# Mutations at the interface between a nanobody and a Bacillales glutaredoxin

A helical leucine lay at the heart of the site on the target, a glutaredoxin from Bacillales, where all three complementarity-determining regions (CDRs) of the starting nanobody converged. All structures and effects on binding described here came from computational prediction, and none was measured in the laboratory.

Target sequence: MASEESKRLQSDHIEMILYGRPGCHLCDDVEEHIRRLAEEFPITYKVVDITLDMRLEEKYMFTIPVVEINGLEAFVSVDSVVTEEELRLYLQEKMGKCE

Starting binder sequence: EVQLVESGGGLVQPGGSLRLSCAASGFTFSYKAMSWVRQAPGKGLEWIGRIYSSGSTSYNPSLKSLVTISRDNSKNTLYLQMNSLRAEDTATYYCARNSVMRVGGGDPDLDDLDYWGQGTTVTVSS

Computed backbone of the complex, before any changes:
Amino acid sequence: MASEESKRLQSDHIEMILYGRPGCHLCDDVEEHIRRLAEEFPITYKVVDITLDMRLEEKYMFTIPVVEINGLEAFVSVDSVVTEEELRLYLQEKMGKCE
Amino acid sequence: EVQLVESGGGLVQPGGSLRLSCAASGFTFSYKAMSWVRQAPGKGLEWIGRIYSSGSTSYNPSLKSLVTISRDNSKNTLYLQMNSLRAEDTATYYCARNSVMRVGGGDPDLDDLDYWGQGTTVTVSS
Repeated sequence: MASEESKRLQSDHIEMILYGRPGCHLCDDVEEHIRRLAEEFPITYKVVDITLDMRLEEKYMFTIPVVEINGLEAFVSVDSVVTEEELRLYLQEKMGKCE
Repeated sequence: EVQLVESGGGLVQPGGSLRLSCAASGFTFSYKAMSWVRQAPGKGLEWIGRIYSSGSTSYNPSLKSLVTISRDNSKNTLYLQMNSLRAEDTATYYCARNSVMRVGGGDPDLDDLDYWGQGTTVTVSS
């Protein structure tokens, strides 16, 4: 049977989805931010290439890179792209609230 | 149920040409990027190229001069035109559908293929 520690770890897990496309250097920068933060936080992440499905391209083409965290579109790139420190501060706030 | 069925394979002489077809069903073909992959006997998988819903293409640089990928969205059909074939092009050729999502740190191109056909065999022999 699953232990209480296993359940607690699952509730503390951070799931990210990065929406981007090949040739998007800003998207590559954000993926690198996520990789570095995964050394500090319990992150797993997936990458969506919006060019592979017309519906995704129509939805996201003007706002990539987009970072979804635990089901919430936490960062979209309209005027600026999230920095590693901005992302770290966001995660620290969320982890502190779950004390 | 997603189905991909390749056809058009067979025996061809060196220097010849061949067009492979892939009939797609079970999903909205016109929305999805599609790829061709091949596997020579005793070798690993080799990605050939991809065609996007727009009709734009991206090719493996080593194969670009030999192949052209096209699609007919009204017939739900993907095509691979191969020219100037050589014995080394003998392989089983697969069509595959591109998944939009990969696990972080994974390899693109081959890791992005979620459904595969059974393949059609091309033999280039004099």

Residues were numbered sequentially along each chain, without an antibody numbering scheme. The leucine, target L52, was contacted by binder A33, Y52, N98 and V100. CDR3 also ran alongside the target strand from Y45 to D49, joined to it by backbone hydrogen bonds. Each design added one mutation to the best design so far, termed the parent, and was compared with it.

## 1. M101I

Binder M101 in CDR3, which rested against target K46 and V48, was changed to isoleucine. With M101I introduced, the predicted affinity for the target held steady, and the parent was retained. I101 kept the contact with K46 but no longer reached V48, suggesting that a shorter, branched hydrophobic side chain could serve about as well here.

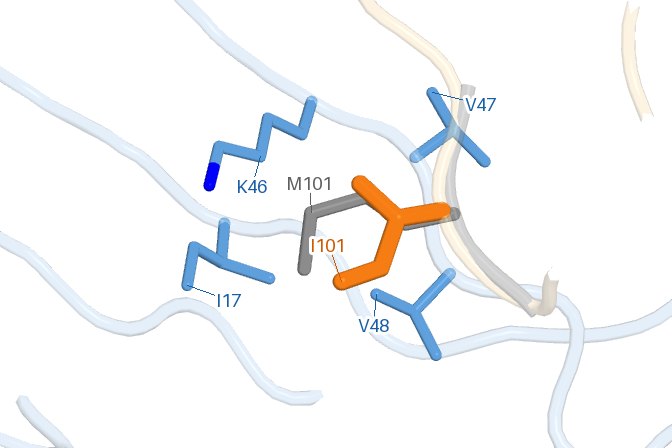
Close-up of M101I, with the old side chain in gray, the new one in orange and target I17, K46, V47 and V48 in blue. These views use one predicted model apiece and draw its polar contacts as dashes; a bond that most other predictions lack is treated as absent in the text.

## 2. R102A

Alanine replaced binder R102, a CDR3 residue that formed a salt bridge with target E31 and both packed against target V47 and shared a backbone hydrogen bond with it. R102A was predicted to strongly disfavor binding and was not kept. The binder could not be placed reliably on the target. Removing both the positive charge and the long aliphatic stem probably deprived the loop of an anchor.

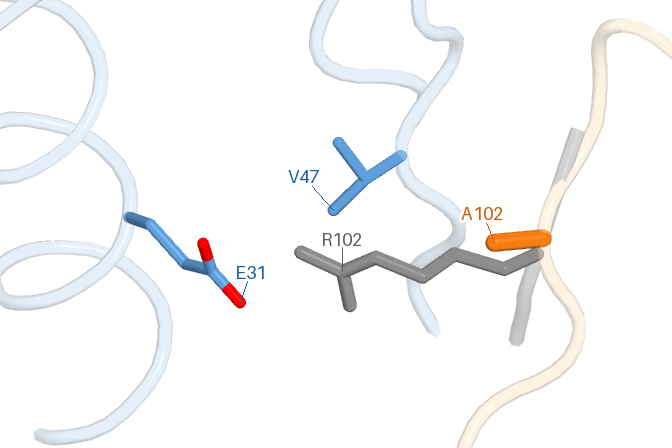
Close-up of R102A with target E31 and V47.

## 3. S53T

Binder S53 in CDR2, which only grazed target M54, was changed to threonine. The S53T variant was predicted to engage the target far less strongly than the parent did, and was set aside. No dependable binding arrangement emerged. Threonine adds only a methyl group, and the faint original contact did not explain so large an effect.

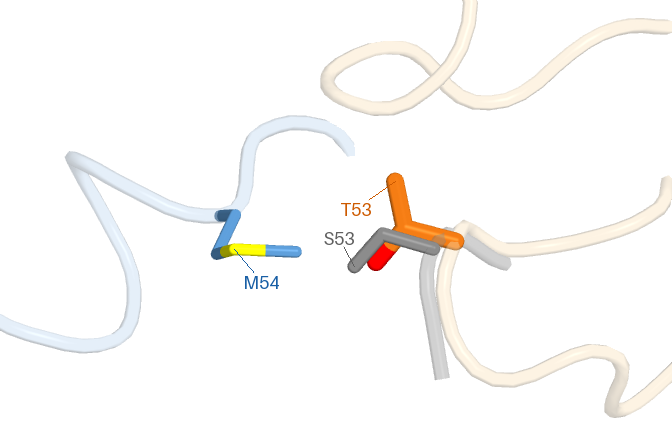
Close-up of S53T with target M54.

## 4. V100M

Methionine replaced binder V100 in CDR3, which sat among target V48, L52, D53 and L56 and made a backbone hydrogen bond with target D49. The substitution greatly reduced the computed affinity and was dropped. The geometry of the complex became uncertain. A longer side chain may not have fitted where the two backbones came so close.

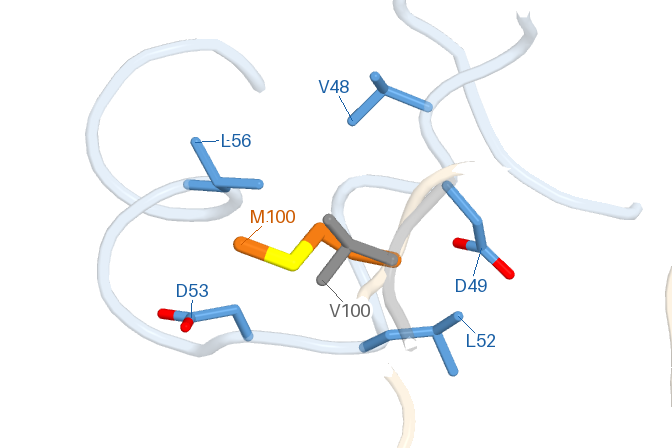
Close-up of V100M with target V48, D49, L52, D53 and L56.

## 5. R102L

Binder R102, the partner of target E31 and V47, was changed to leucine. With R102L introduced, the predicted affinity fell, and the parent stood. L102 kept the backbone hydrogen bond with V47 and lay against target V47 and D49. The salt bridge was gone, however, as was the backbone bond between binder G104 and target Y45. Hydrophobic packing apparently replaced only part of what arginine supplied.

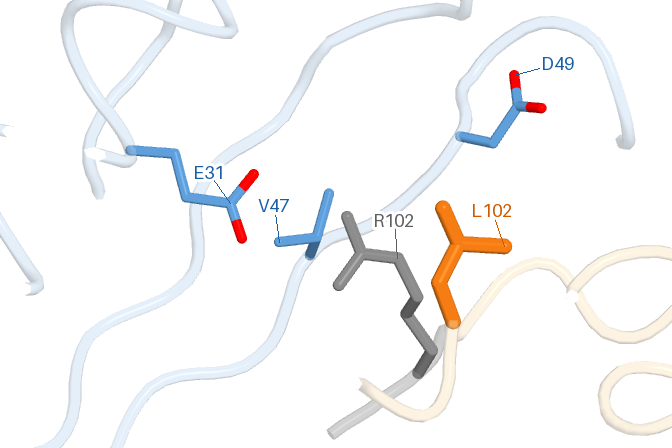
Close-up of R102L with target E31, V47 and D49.

## 6. V100N

Asparagine replaced binder V100, whose side chain met target V48, L52, D53 and L56. In the model, V100N disfavored binding, and it was not carried forward. N100 preserved the backbone bond with target D49 but packed only against L56. Placing a polar amide in these largely nonpolar surroundings probably carried a desolvation cost that no new hydrogen bond repaid.

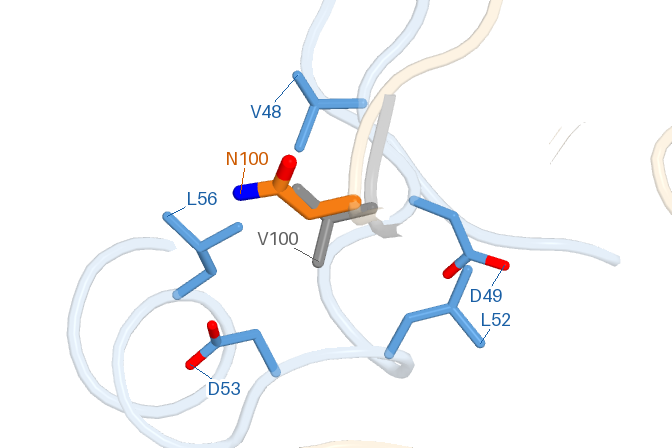
Close-up of V100N with target V48, D49, L52, D53 and L56.

## 7. V103P

Binder V103 in CDR3, which lightly brushed target Y45 and K46, was changed to proline. The V103P variant was predicted to engage the target more strongly than the parent did, and became the new parent. P103 made the same marginal contacts, so direct packing did not explain the gain. Because proline restricts backbone rotation, it may have steadied the loop between binder R102 and G104, both hydrogen-bonded to the target strand.

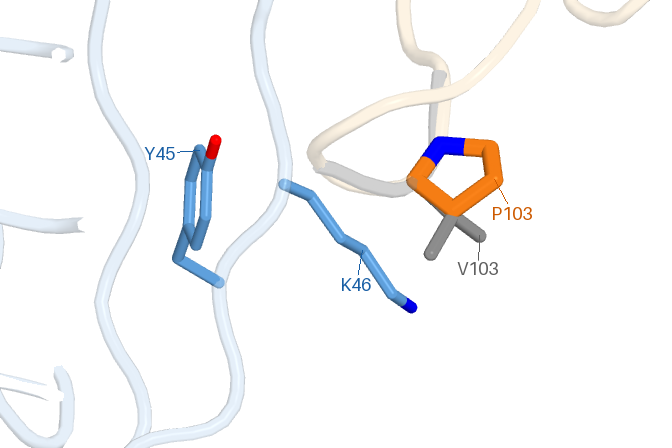
Close-up of V103P with target Y45 and K46.

## 8. M101W

Tryptophan replaced binder M101, which in this parent touched target I17 as well as K46 and V48. The substitution enhanced the predicted affinity and was carried forward with V103P. W101 lay against K46 and V48 without the I17 contact, and binder V100 lost its contact with target D53. The broad, rigid indole may have covered the valine and the aliphatic part of the lysine more effectively than flexible methionine had.

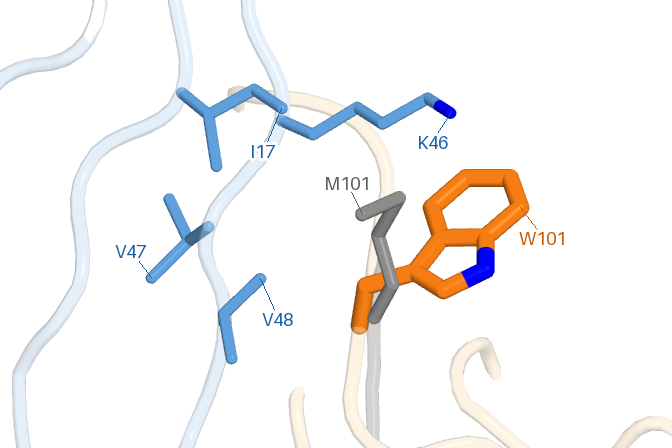
Close-up of M101W with target I17, K46, V47 and V48.

## 9. V100A

Binder V100, now packed against target L52 and L56 and still bonded to the backbone of D49, was changed to alanine. With V100A introduced, the computed affinity rose, and the mutation joined V103P and M101W in the parent. A100 gave up the packing and kept only the backbone hydrogen bond. Taken with the methionine and asparagine results, this suggested that a small nonpolar residue let the loop settle against the strand. Alanine was tried only beside W101, so its benefit may have depended on that bulky neighbor.

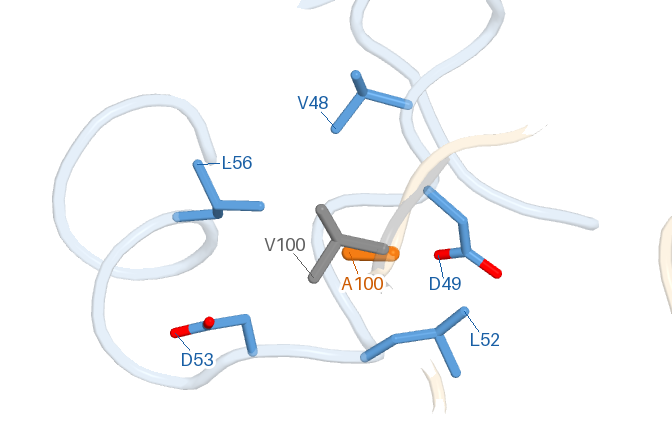
Close-up of V100A with target V48, D49, L52, D53 and L56.

## 10. K32L

Leucine replaced binder K32 in CDR1, which formed a salt bridge with D53 in a target loop. K32L had a neutral influence on predicted binding, so lysine was retained. L32 rested against D53 with no charge pairing. The new packing may have offset the lost salt bridge, since such bridges often contribute little when water competes for the charges.

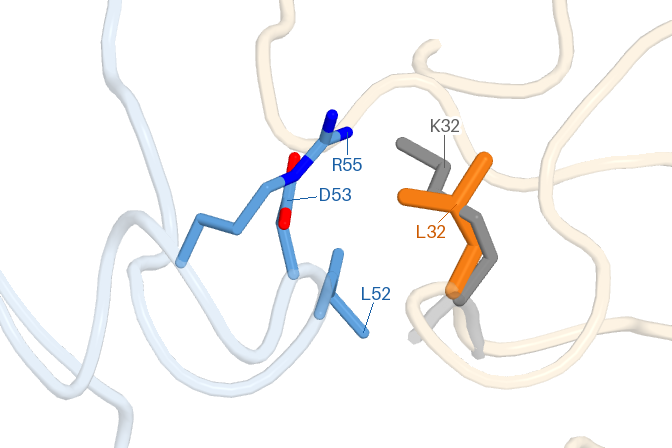
Close-up of K32L with target L52, D53 and R55.

## 11. D107L

Binder D107, a CDR3 residue with no persistent contact with the target, was changed to leucine. The D107L variant was expected to engage the target less strongly than the parent did, and was discarded. L107 also made no stable contact, leaving the loss unexplained by the interface. Aspartate may have supported the shape of the loop or better suited a position in solvent.

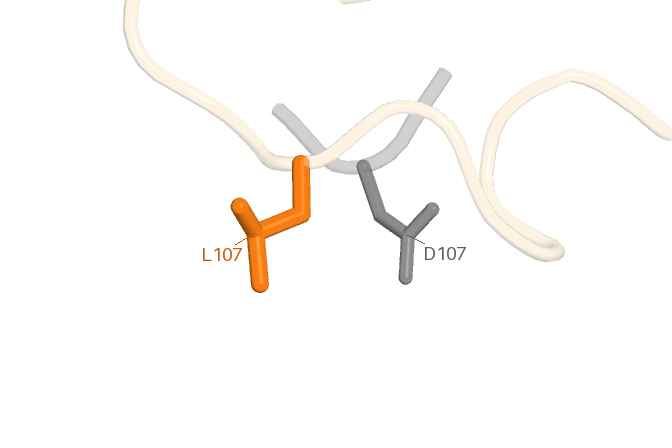
Close-up of D107L, with no target residue near enough to be drawn.

## 12. P103S

Serine replaced binder P103, which lay just within reach of target Y45 and K46. The substitution reduced the modelled affinity, and proline was kept. S103 touched the same residues just as lightly. Valine, proline and serine thus made similar contacts while proline fared best, supporting the inference that backbone restraint mattered here.

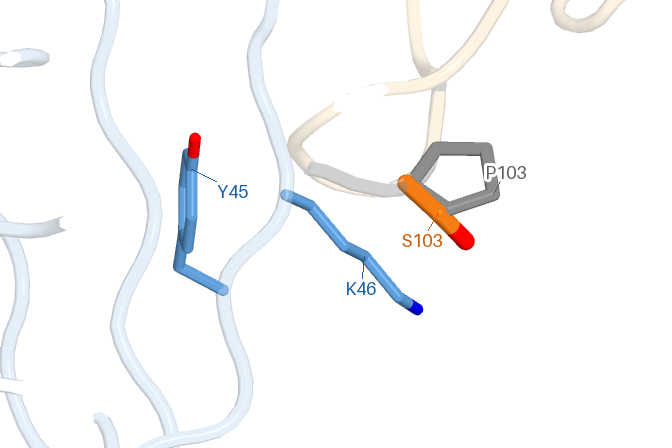
Close-up of P103S with target Y45 and K46.

## 13. R102Q

Binder R102, still paired with target E31 and lying against V47, was changed to glutamine. With R102Q introduced, the predicted affinity fell sharply, and the mutation was rejected. Q102 retained the backbone bond with V47 but lost both the salt bridge and the packing. The variants at this position suggested that charge and nonpolar contact both counted, since leucine, which kept the packing, cost less against its parent than alanine or glutamine did.

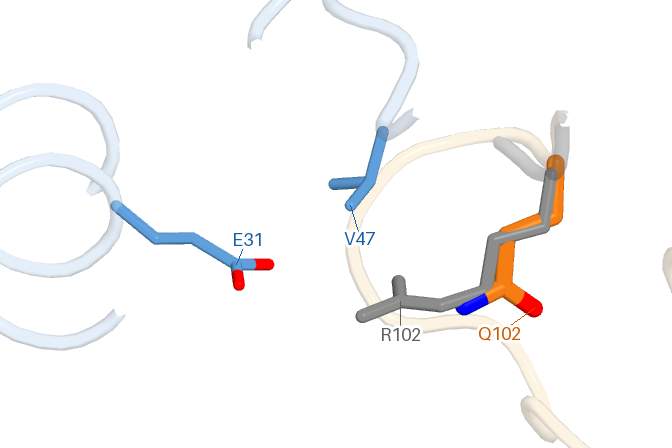
Close-up of R102Q with target E31 and V47.

## 14. G104L

Leucine replaced binder G104 in CDR3, whose backbone was hydrogen-bonded to that of target Y45. G104L was computed to disfavor binding heavily and was not adopted. L104 leaned against Y45, but the hydrogen bond disappeared. Glycine can adopt backbone angles that are difficult for other residues, and a side chain may have forced this end of the loop out of alignment.

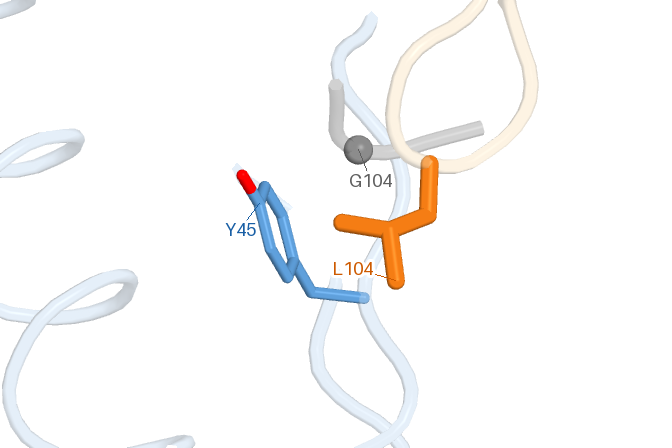
Close-up of G104L with target Y45.

## 15. S53T

Binder S53, still in faint contact with target M54, was again changed to threonine, now in the parent carrying A100, W101 and P103. This variant was predicted to engage the target about as strongly as the parent did, and serine stayed. T53 likewise only grazed M54. The contrast with design 3 suggested that the altered CDR3 held the binder securely enough to tolerate a small change in CDR2, although no single CDR3 mutation could be credited.

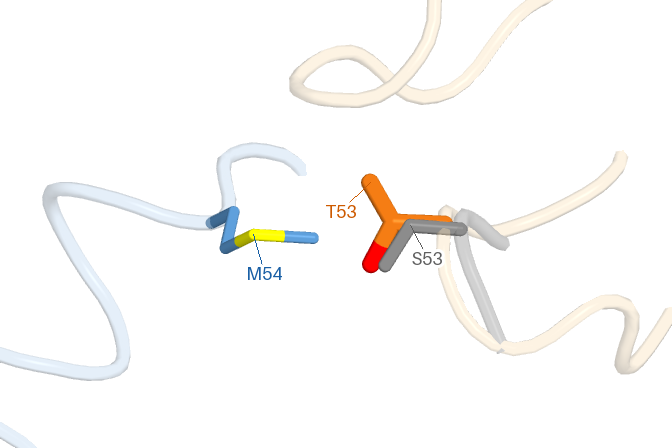
Close-up of S53T with target M54.

## 16. S53L

Leucine replaced binder S53 at its glancing contact with target M54. The substitution greatly reduced the predicted affinity and was not retained. L53 pressed against target D53 and M54, so added contact brought no benefit. Its bulk may have crowded the stretch of target that CDR1 held through backbone hydrogen bonds.

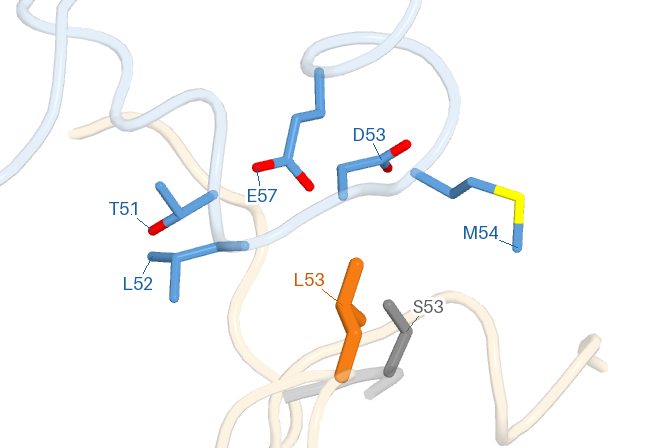
Close-up of S53L with target T51, L52, D53, M54 and E57.

## 17. K32Y

Binder K32, the salt-bridge partner of target D53, was changed to tyrosine. With K32Y introduced, the modelled affinity fell, and the parent was unchanged. Y32 exchanged the salt bridge for a hydrogen bond with target R55. Since leucine had been tolerated, loss of charge alone was an unlikely cause. The aromatic ring may have fitted poorly, offering D53 neither charge pairing nor packing.

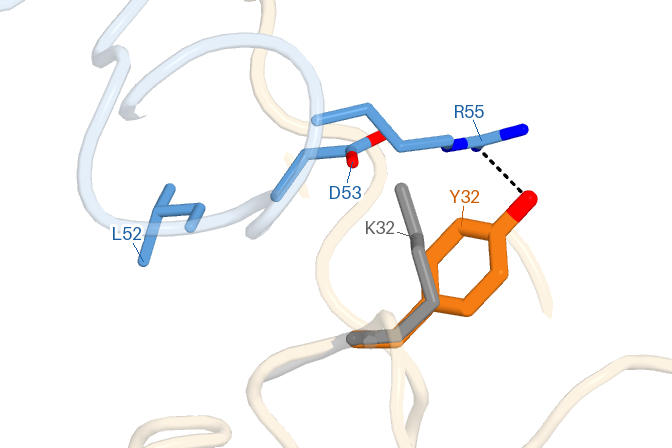
Close-up of K32Y with target L52, D53 and R55.

## 18. G104D

Aspartate replaced binder G104, the backbone partner of target Y45. G104D was predicted to strongly disfavor binding, and glycine was kept. Like leucine, D104 packed against Y45 and lost the backbone hydrogen bond. The same result from a charged and a hydrophobic residue suggested that the difficulty lay in having a side chain of this size, or perhaps any at all.

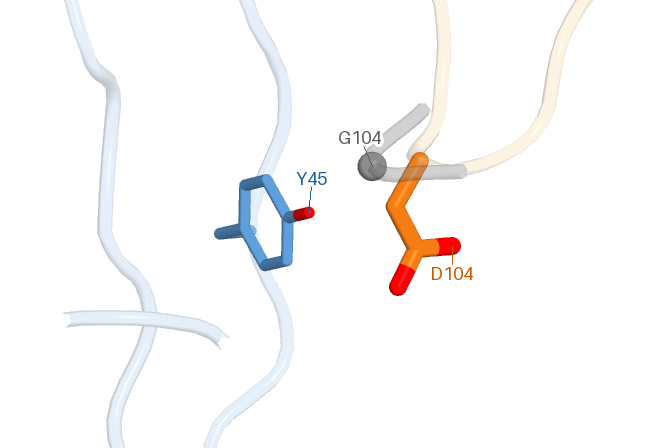
Close-up of G104D with target Y45.

## The final design

The best design in the series was design 9, which carried V100A, M101W and V103P, all in CDR3. Its predicted binding was far better than that of the starting binder, and its interface was modelled with confidence.

Final binder sequence: EVQLVESGGGLVQPGGSLRLSCAASGFTFSYKAMSWVRQAPGKGLEWIGRIYSSGSTSYNPSLKSLVTISRDNSKNTLYLQMNSLRAEDTATYYCARNSAWRPGGGDPDLDDLDYWGQGTTVTVSS

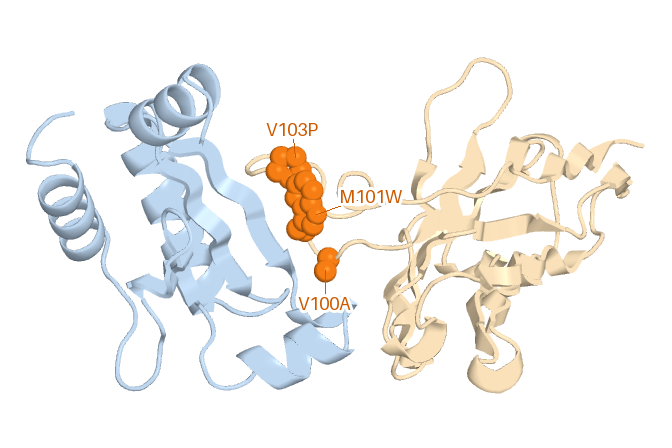
The whole final complex, with the target in pale blue, the binder in pale orange and the side chains that differ from the start as orange spheres.

## What the predictions favored for this target

The predictions favored a CDR3 laid along the target strand, with backbone hydrogen bonds from binder positions 100, 102 and 104 to target D49, V47 and Y45, respectively. The preferred residues were a small alanine at 100, a broad tryptophan at 101 over target K46 and V48, an arginine at 102 reaching target E31, a rigid proline at 103 and glycine at 104. Aspartate was preferred to leucine at binder 107 despite making no lasting contact.

On the helical side of the site, binder Y31 and A33 bonded to the backbone of target M54 and L52, while binder Y52 and N98 packed around that leucine. None of these was varied. Binder position 32 accepted lysine or leucine against target D53, and a small serine was the safest choice at binder 53, where threonine was tolerated only with the altered CDR3.

The changes the predictions argued against were a long or polar side chain at binder 100, loss of the arginine at 102, replacement of the proline at 103 or the glycine at 104, tyrosine at 32 and bulk at 53. Overall, they favored side chains that preserved the backbone pairing and the salt bridge to target E31 over those that merely added contact.